# Fitting a minibinder to yeast coatomer subunit zeta

A lone tryptophan sits among phenylalanines and alanines on a helix near the C-terminus of the target, coatomer subunit zeta from Saccharomyces cerevisiae. The binder is a helical miniprotein of 63 residues. All structures and binding effects here are computed, and none is measured.

Target sequence: MSSLSLYTVQAVLILDQQGERIYAKYYQPPHRSDEGHQLLFNSVKKQKEFEKQLYRKTHKQDSEILIFEDHLVLYKEYIDITIYLVASLEENEIVLQQGFSAIRGALDLILNSGMDKKNIQENYDMVLLAIDETIDNGVILETDSNTIASRVSKPPTNEPQMALDLDKGFLGAWGFAKSKFQERLQQGL

Starting binder: SRYERQLREFVRAVENGDLDVIEELLRDDDFVRRFVREFRRAGSPDAFRVVRELLALHRGALN

Predicted starting complex, target first:
Amino acid sequence: MSSLSLYTVQAVLILDQQGERIYAKYYQPPHRSDEGHQLLFNSVKKQKEFEKQLYRKTHKQDSEILIFEDHLVLYKEYIDITIYLVASLEENEIVLQQGFSAIRGALDLILNSGMDKKNIQENYDMVLLAIDETIDNGVILETDSNTIASRVSKPPTNEPQMALDLDKGFLGAWGFAKSKFQERLQQGL
Amino acid sequence: SRYERQLREFVRAVENGDLDVIEELLRDDDFVRRFVREFRRAGSPDAFRVVRELLALHRGALN
């Protein structure tokens, strides 16, 4: 399948006022029809270079859309962050705008104290989930910000669809494994 | 399905403390997204806590 698939998003980014990554999600290309998408997906170095140049091109600009290195990019600058939706040039801008507005609206609802770096970092789990509720494997799934925010903010229910039993044995093992993995990350392994 | 295989592998890795397998799975975006979605729907405070902790580890593993 070529890059003619509707709703194919290549990345969602949130960068700070230095163009440094707060959040990045690069979606796996469905096929090898776009070498630029493949290169970005497979190389963190290329991703960070792309992000820095993208920030420089978009910082303090009046427009909220541009074509950059053969990508269609929607963006919105806030006080100390900028949010980006990166897509193929072949995508429908109107549908992409609906998805982008859904993400920004959902985040605004979730982060009811404002769209800033500190609030995003403090609520990173909800931010990640909101983006994933909107876009799955590069496909825009939901365009209603209230629905997205509700799914992310919903308290636990009493009748879950169970694929994995969270018994006390697993929870104990998880606590131990988590601690050991955190130690590993701090040591740079 | 691929996810079901990965989930069983993840559970075994957690129970055995196999950090290499845990890291491999936490670096797999598709697995993490599906896991987060399924575990949030499990609907318990423990599931929500596990999801939040797993996401923090996922973020760390990607950097």

Every swap is in the binder, and each variant is built on the best design so far.

## Around binder helices 3 and 4

The first variant swaps R to L at position 49. The starting design has no dependable docking arrangement, so the arginine has no contacts to assign. Edited this way, the binder is predicted to bind just as poorly. It still fails to settle on the target, and the swap is dropped.

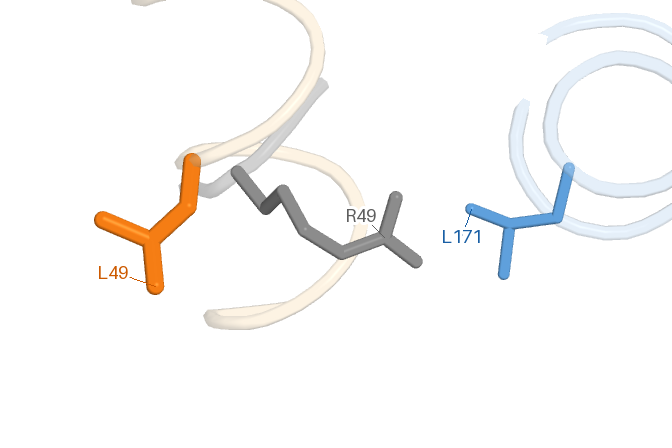
R to L at binder position 49 near target L171, with the old side chain gray, the new one orange and the target residue blue. These views use one predicted model apiece and draw its polar contacts as dashes; the text follows the consensus of the predictions, so the two can differ.

Next come R to H at position 37 and F to N at position 48, again with no known partners for the old residues. With both in place, the target is engaged no better in the model than by the starting design. The placement remains uncertain, and neither swap is kept.

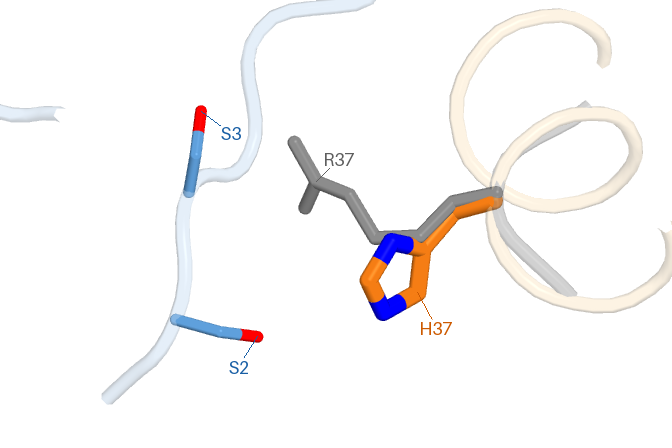
R to H at position 37 with target S2 and S3, the old binder overlaid on the new pose.

Another variant swaps F to R at position 48 of the same starting design. Taken on its own, this appears to favor predicted binding, and it becomes the best design so far. The binder now takes up a defined position, yet its R48 makes no lasting contact with the target. The benefit may be indirect, since the contacts don't explain it.

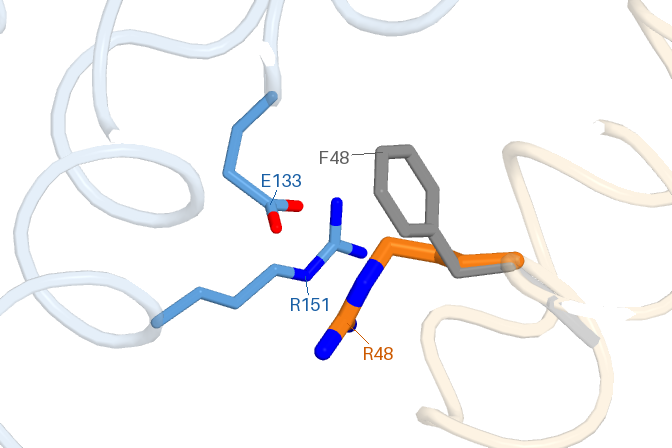
F to R at position 48 with target E133 and R151, the old binder overlaid on the new pose.

G to R at position 43 changes a loop residue with no regular target partner. With it installed, the design will probably prove an inferior binder, going by the prediction, so glycine stays. The docking becomes uncertain again. Glycine allows backbone angles that other residues resist, and this loop may rely on them.

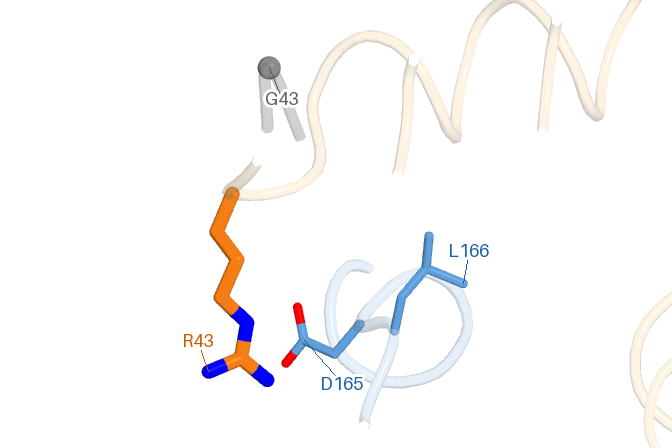
G to R at position 43 with target D165 and L166, the old binder overlaid on the new pose.

## The target's aromatic helix and the binder surface around it

V to E at position 11 replaces a valine that rests against target F170. This variant's predicted affinity is roughly maintained, and the swap is not carried forward. The binder shifts, with its E11 lying against target L164 and F170 and its F10 reaching L164. Binder E4 and D29 also approach target E159 and D136, respectively, so repulsion may offset the added packing.

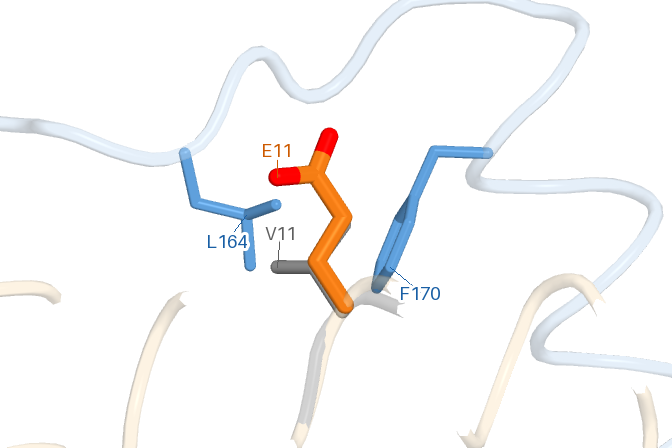
V to E at position 11 with target L164 and F170, the old binder overlaid on the new pose.

S to T at position 44 comes paired with L to M at position 54. The loop serine has no consistent target contact, while the leucine lies against target W174. With the pair in place, modelled binding falls, and both are discarded. No reliable pose remains. Flexible methionine may cover the indole less well, or branched threonine may strain the loop, but this variant can't separate the two.

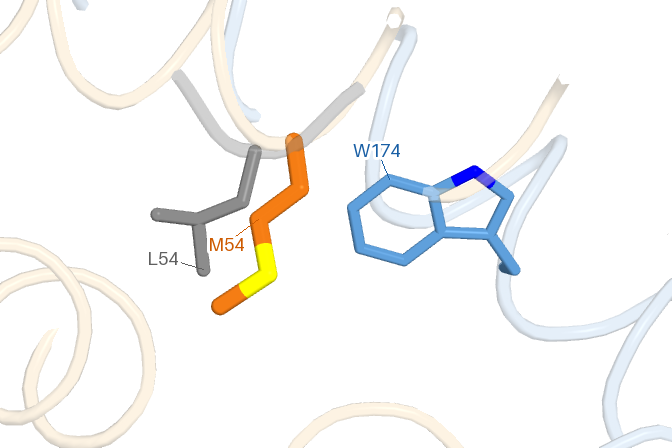
L to M at position 54 beside target W174.

E to N at position 23 alters a glutamate that leans on target F181 and forms a salt bridge with target R184. After this swap, the binder is expected to bind less strongly, so glutamate stays. The variant has no settled placement. Asparagine is short, polar and uncharged, so it plausibly offers little cover for the ring and no charge to pair with the arginine.

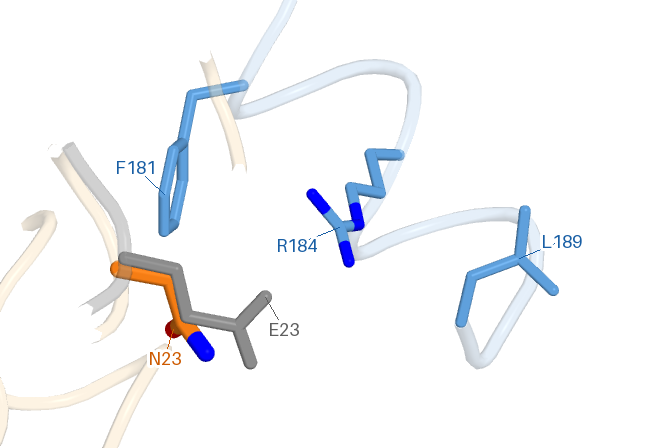
E to N at position 23 with target F181, R184 and L189.

L to D at position 55 changes a helix 4 leucine that has no stable target contact at this stage. With aspartate there, the target is predicted to be engaged worse than by the best design so far, and the leucine is retained. The docking loses definition. Aspartate is a poor helix former and costly to bury, so the binder's own fold may suffer.

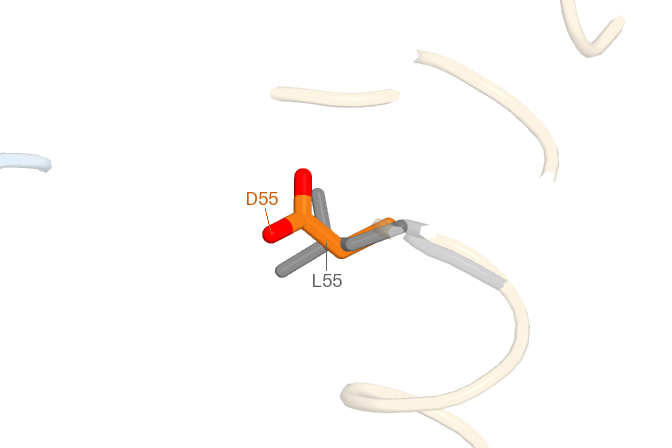
L to D at position 55, the old binder overlaid on the new pose, with no target residue near enough to draw.

R to E at position 48 reverses the charge of a residue with no steady partner on the target. By itself, the swap appears binding-neutral in the model, and arginine stays. The glutamate finds no partner either. Binder R33 and R34 gain target L129 and N158, respectively, while binder V11 loses target F170 and binder D30 nears the like-charged target D136. The earlier gain at position 48 apparently doesn't depend on positive charge.

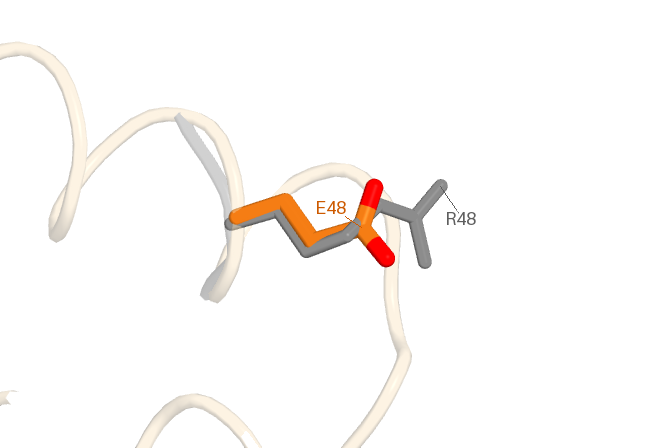
R to E at position 48, the old binder overlaid on the new pose, with no target residue within drawing range.

## The target's long loop and the helices flanking it

L to F at position 25 is combined with F to Q at position 39. The leucine has no persistent target contact, whereas the old phenylalanine touches target L164 and L166. With both installed, the design is predicted to be a superior binder and becomes the best design so far.

Binder F25 still has no regular partner, and Q39 lies against target A163 and L164. Binder R40 picks up target D125 and binder R41 picks up target P155, while binder F10 leaves target W174. Helix 3 may be seated better, though neither swap can take the credit alone.

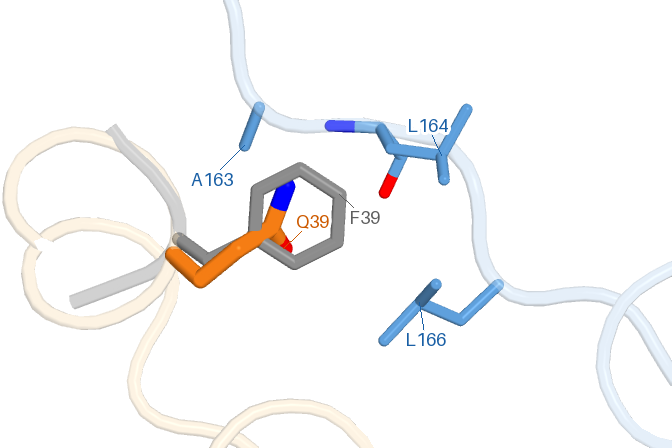
F to Q at position 39 with target A163, L164 and L166, the old binder overlaid on the new pose.

The next variant has L to I at position 26 and D to E at position 46, where the old residues touch target F181 and L171, respectively. Its computed affinity increases slightly, and both swaps are carried forward. Each new residue keeps the same partner. Binder F10 regains target W174 and binder R40 adds target M126, while binder L19 slips off target F181. This looks like a small adjustment of fit, from either swap or both.

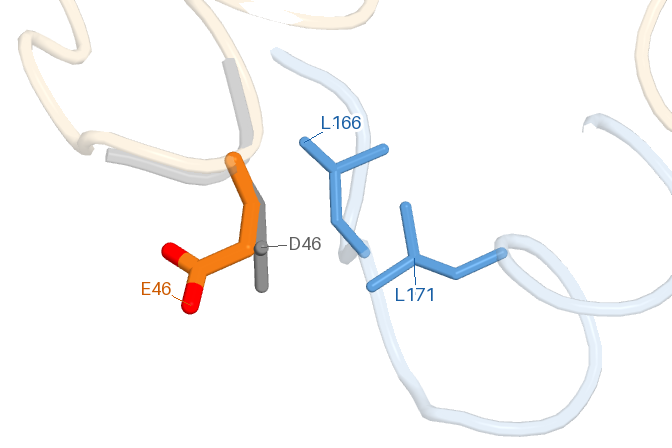
D to E at position 46 with target L166 and L171.

L to A at position 57 comes with R to I at position 59. The leucine nestles among target W174, K178, F181 and Q182, and the arginine lies against target Y124. With these in place, predicted binding falls, and the variant is set aside.

Of the leucine's partners, alanine keeps only F181, whereas the isoleucine still meets Y124. Binder R37 gains a salt bridge with target E159 but leaves target L129. Lost packing between the target's aromatic rings is the likeliest cost, although the swap at 59 may contribute.

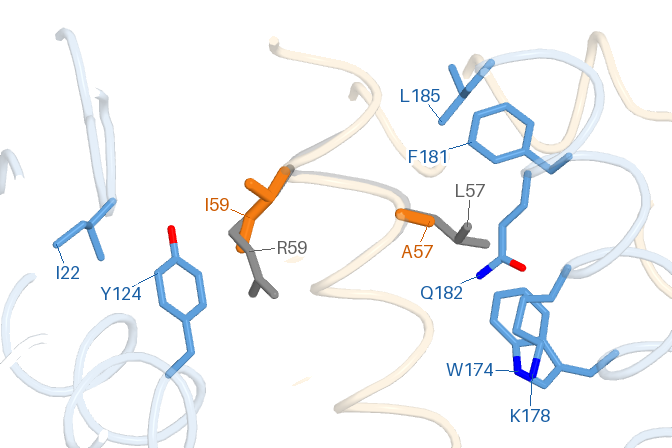
L to A at position 57 and R to I at position 59, with target residues including Y124, W174, K178, F181 and Q182.

Now take R to I at position 41 with L to M at position 55. The arginine hydrogen bonds to the backbone of target E159 and P160, and meets Q161 through packing and a backbone hydrogen bond. The leucine by now touches target Y124 and D125. So edited, the binder is predicted to bind far less strongly, and neither swap survives.

No trustworthy pose remains to inspect. Isoleucine's side chain cannot donate hydrogen bonds, so it may release the target loop, but the methionine can't be cleared of blame.

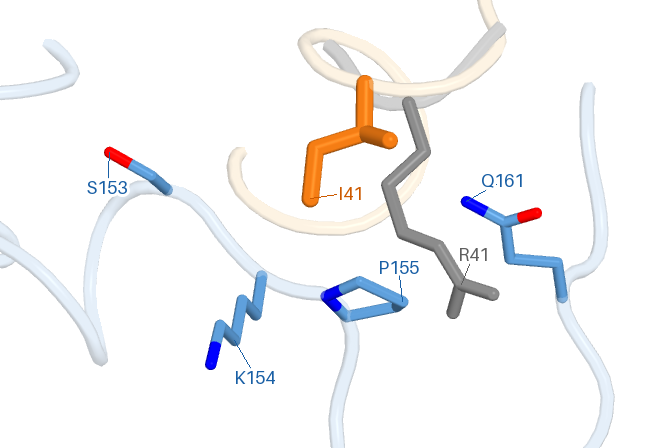
R to I at position 41 with target S153, K154, P155 and Q161, the old binder overlaid on the new pose.

## The target surface from M162 to L185

V to I at position 14 is paired with E to W at position 23. The valine sits against target F170, A173 and W174, and the glutamate still engages target F181 and R184. In the model, the target is engaged about as well as by the best design so far, which stays unchanged.

Isoleucine keeps the valine's partners, and tryptophan covers target F181 and L185. Binder positions 20 and 23 both lose their salt bridges to target R184, while binder L19 and I22 gain target F181. Considering the asparagine result too, position 23 seems able to give up its charge if packing compensates.

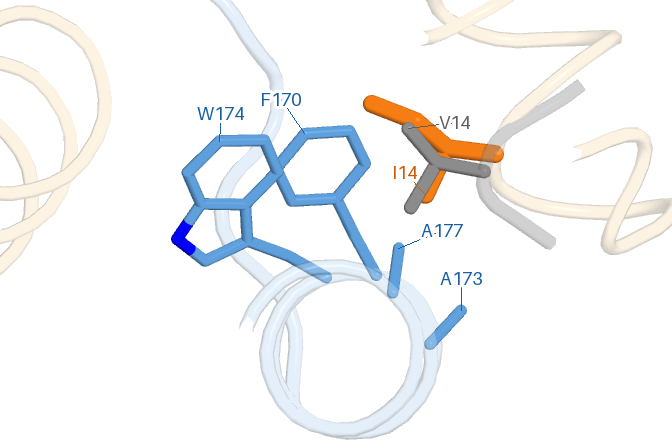
V to I at position 14 with target F170, A173, W174 and A177.

V to S at position 11 revisits a valine that now contacts both L164 and F170 of the target. On its own, the swap appears to favor predicted binding slightly, and it is kept. Serine only grazes those residues, and no contacts change elsewhere, so they offer no explanation. Since glutamate is also tolerated, this position doesn't seem to need a hydrophobic side chain.

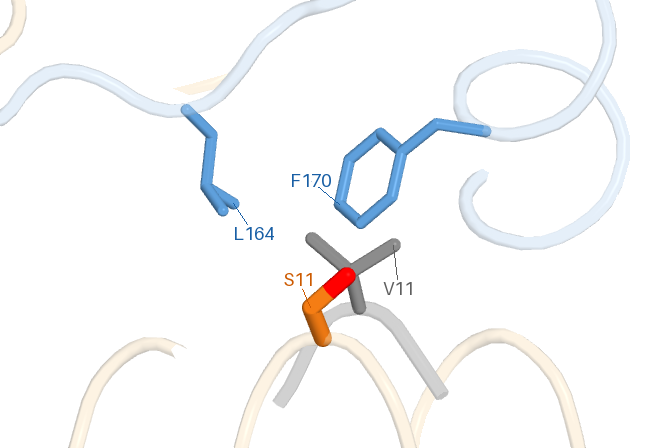
V to S at position 11 with target L164 and F170.

E to A at position 38 comes with E to D at position 46. Binder E38 lies against target M162 and hydrogen bonds to its backbone, while binder E46 touches target L166 and L171. With both installed, the design is expected to prove an inferior binder, so the glutamates stay.

Alanine touches target Q161 instead of M162, and aspartate reaches only L171. Both shorter side chains lose contacts, suggesting that reach matters here, though the cost can't be divided between them.

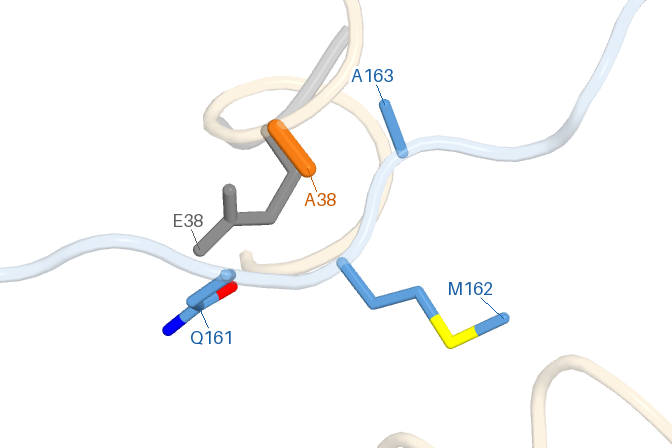
E to A at position 38 with target Q161, M162 and A163.

G to L at position 17 and H to R at position 58 both replace residues lacking a steady hold on the target. This variant's predicted affinity increases, making it the best design so far.

From its loop, the leucine reaches target F176 and A177, and binder L19, I22 and A61 all close on target F181. The new arginine sits near target K25, a like charge. Added hydrophobic cover is the more plausible source of the gain, but neither swap is tested alone.

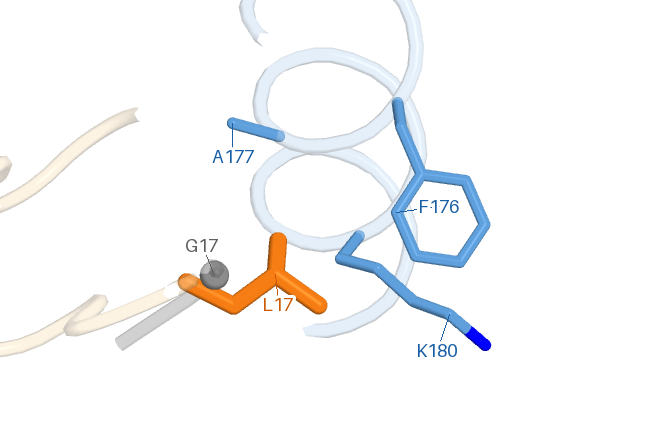
G to L at position 17 with target F176, A177 and K180.

L to F at position 17 then enlarges the residue lying on target F176 and A177. With it in place, computed binding stays about level, and leucine is retained. The ring keeps both partners and adds target A173. The patch seems to accept either hydrophobic side chain without rewarding extra bulk.

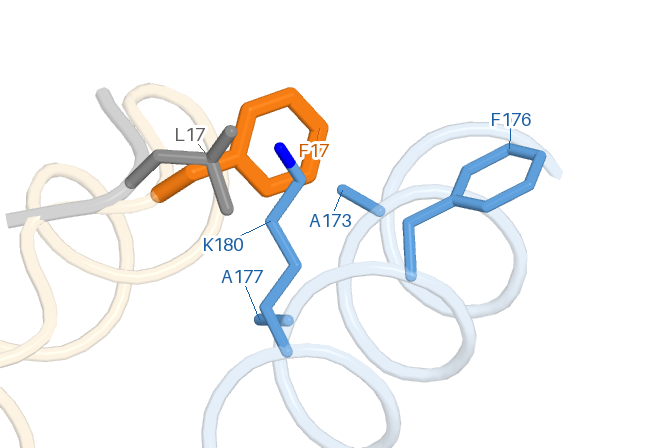
L to F at position 17 with target A173, F176, A177 and K180.

V to Q at position 14 is tried together with L to F at position 17. The valine contacts target F170, A173 and W174, and the leucine contacts target F176 and A177. With this pair, the target is predicted to be engaged worse than by the best design so far, and the variant is dropped.

Glutamine hydrogen bonds to the backbone of target F170 and W174 but no longer packs against the tryptophan, and binder R41 loses its bond to target E159. The phenylalanine keeps the leucine's partners and is about neutral alone, which points to glutamine. A polar amide probably suits this greasy patch poorly.

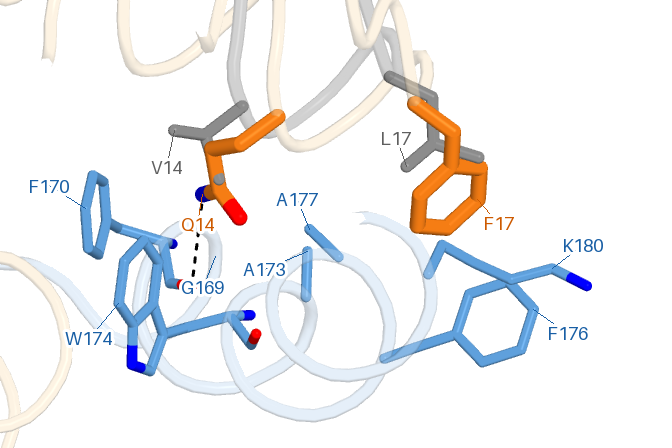
V to Q at position 14 and L to F at position 17, with target residues including F170, A173, W174, F176 and A177.

## The whole interface

The best design overall carries S11, L17, F25, I26, Q39, E46, R48 and R58 in place of the starting residues. It is predicted to bind far better than the start, with moderate confidence in the modelled interface.

Final binder: SRYERQLREFSRAVENLDLDVIEEFIRDDDFVRRFVREQRRAGSPEARRVVRELLALRRGALN

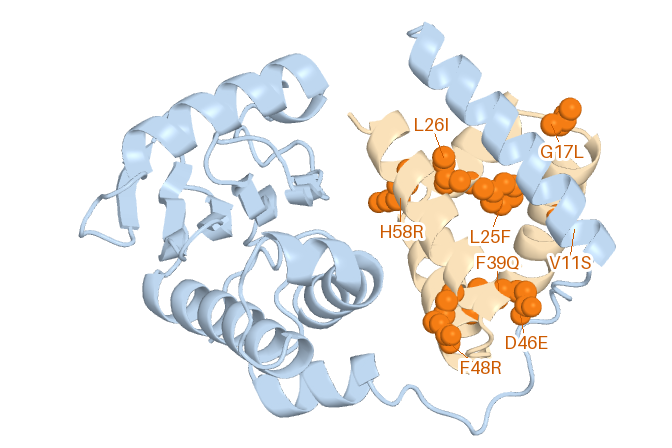
The final complex, with the target pale blue, the binder pale orange and side chains that differ from the start as orange spheres.

The predictions favor hydrophobic cover along the target's aromatic helix. Binder V14, V50, L54 and L57 surround target W174, while binder L19, I22, I26, L57 and A61 gather on target F181. Valine or isoleucine suits position 14, and leucine or phenylalanine suits position 17. Acidic residues border this patch, with binder D20 and E23 pairing with target R184 and binder E53 with target K178, although tryptophan also appears tolerated at 23.

Along helix 3, the models favor long, charged side chains. Binder R33, R37 and R40 pair with target D132, E133 and D125, respectively, while binder E38 and R41 hold the target's long loop. On helix 4, binder L55 rests on target Y124 and D125, and binder E46 on target L171.

The predictions argue against glutamine at binder position 14, asparagine at 23, aspartate at 55 and probably arginine at 43. Paired swaps also advise caution about shortening residues 38, 46 or 57, replacing R41, or putting methionine at 54 or 55. Away from the main contacts, they favor a charged residue over phenylalanine at 48 and, slightly, serine over valine at 11.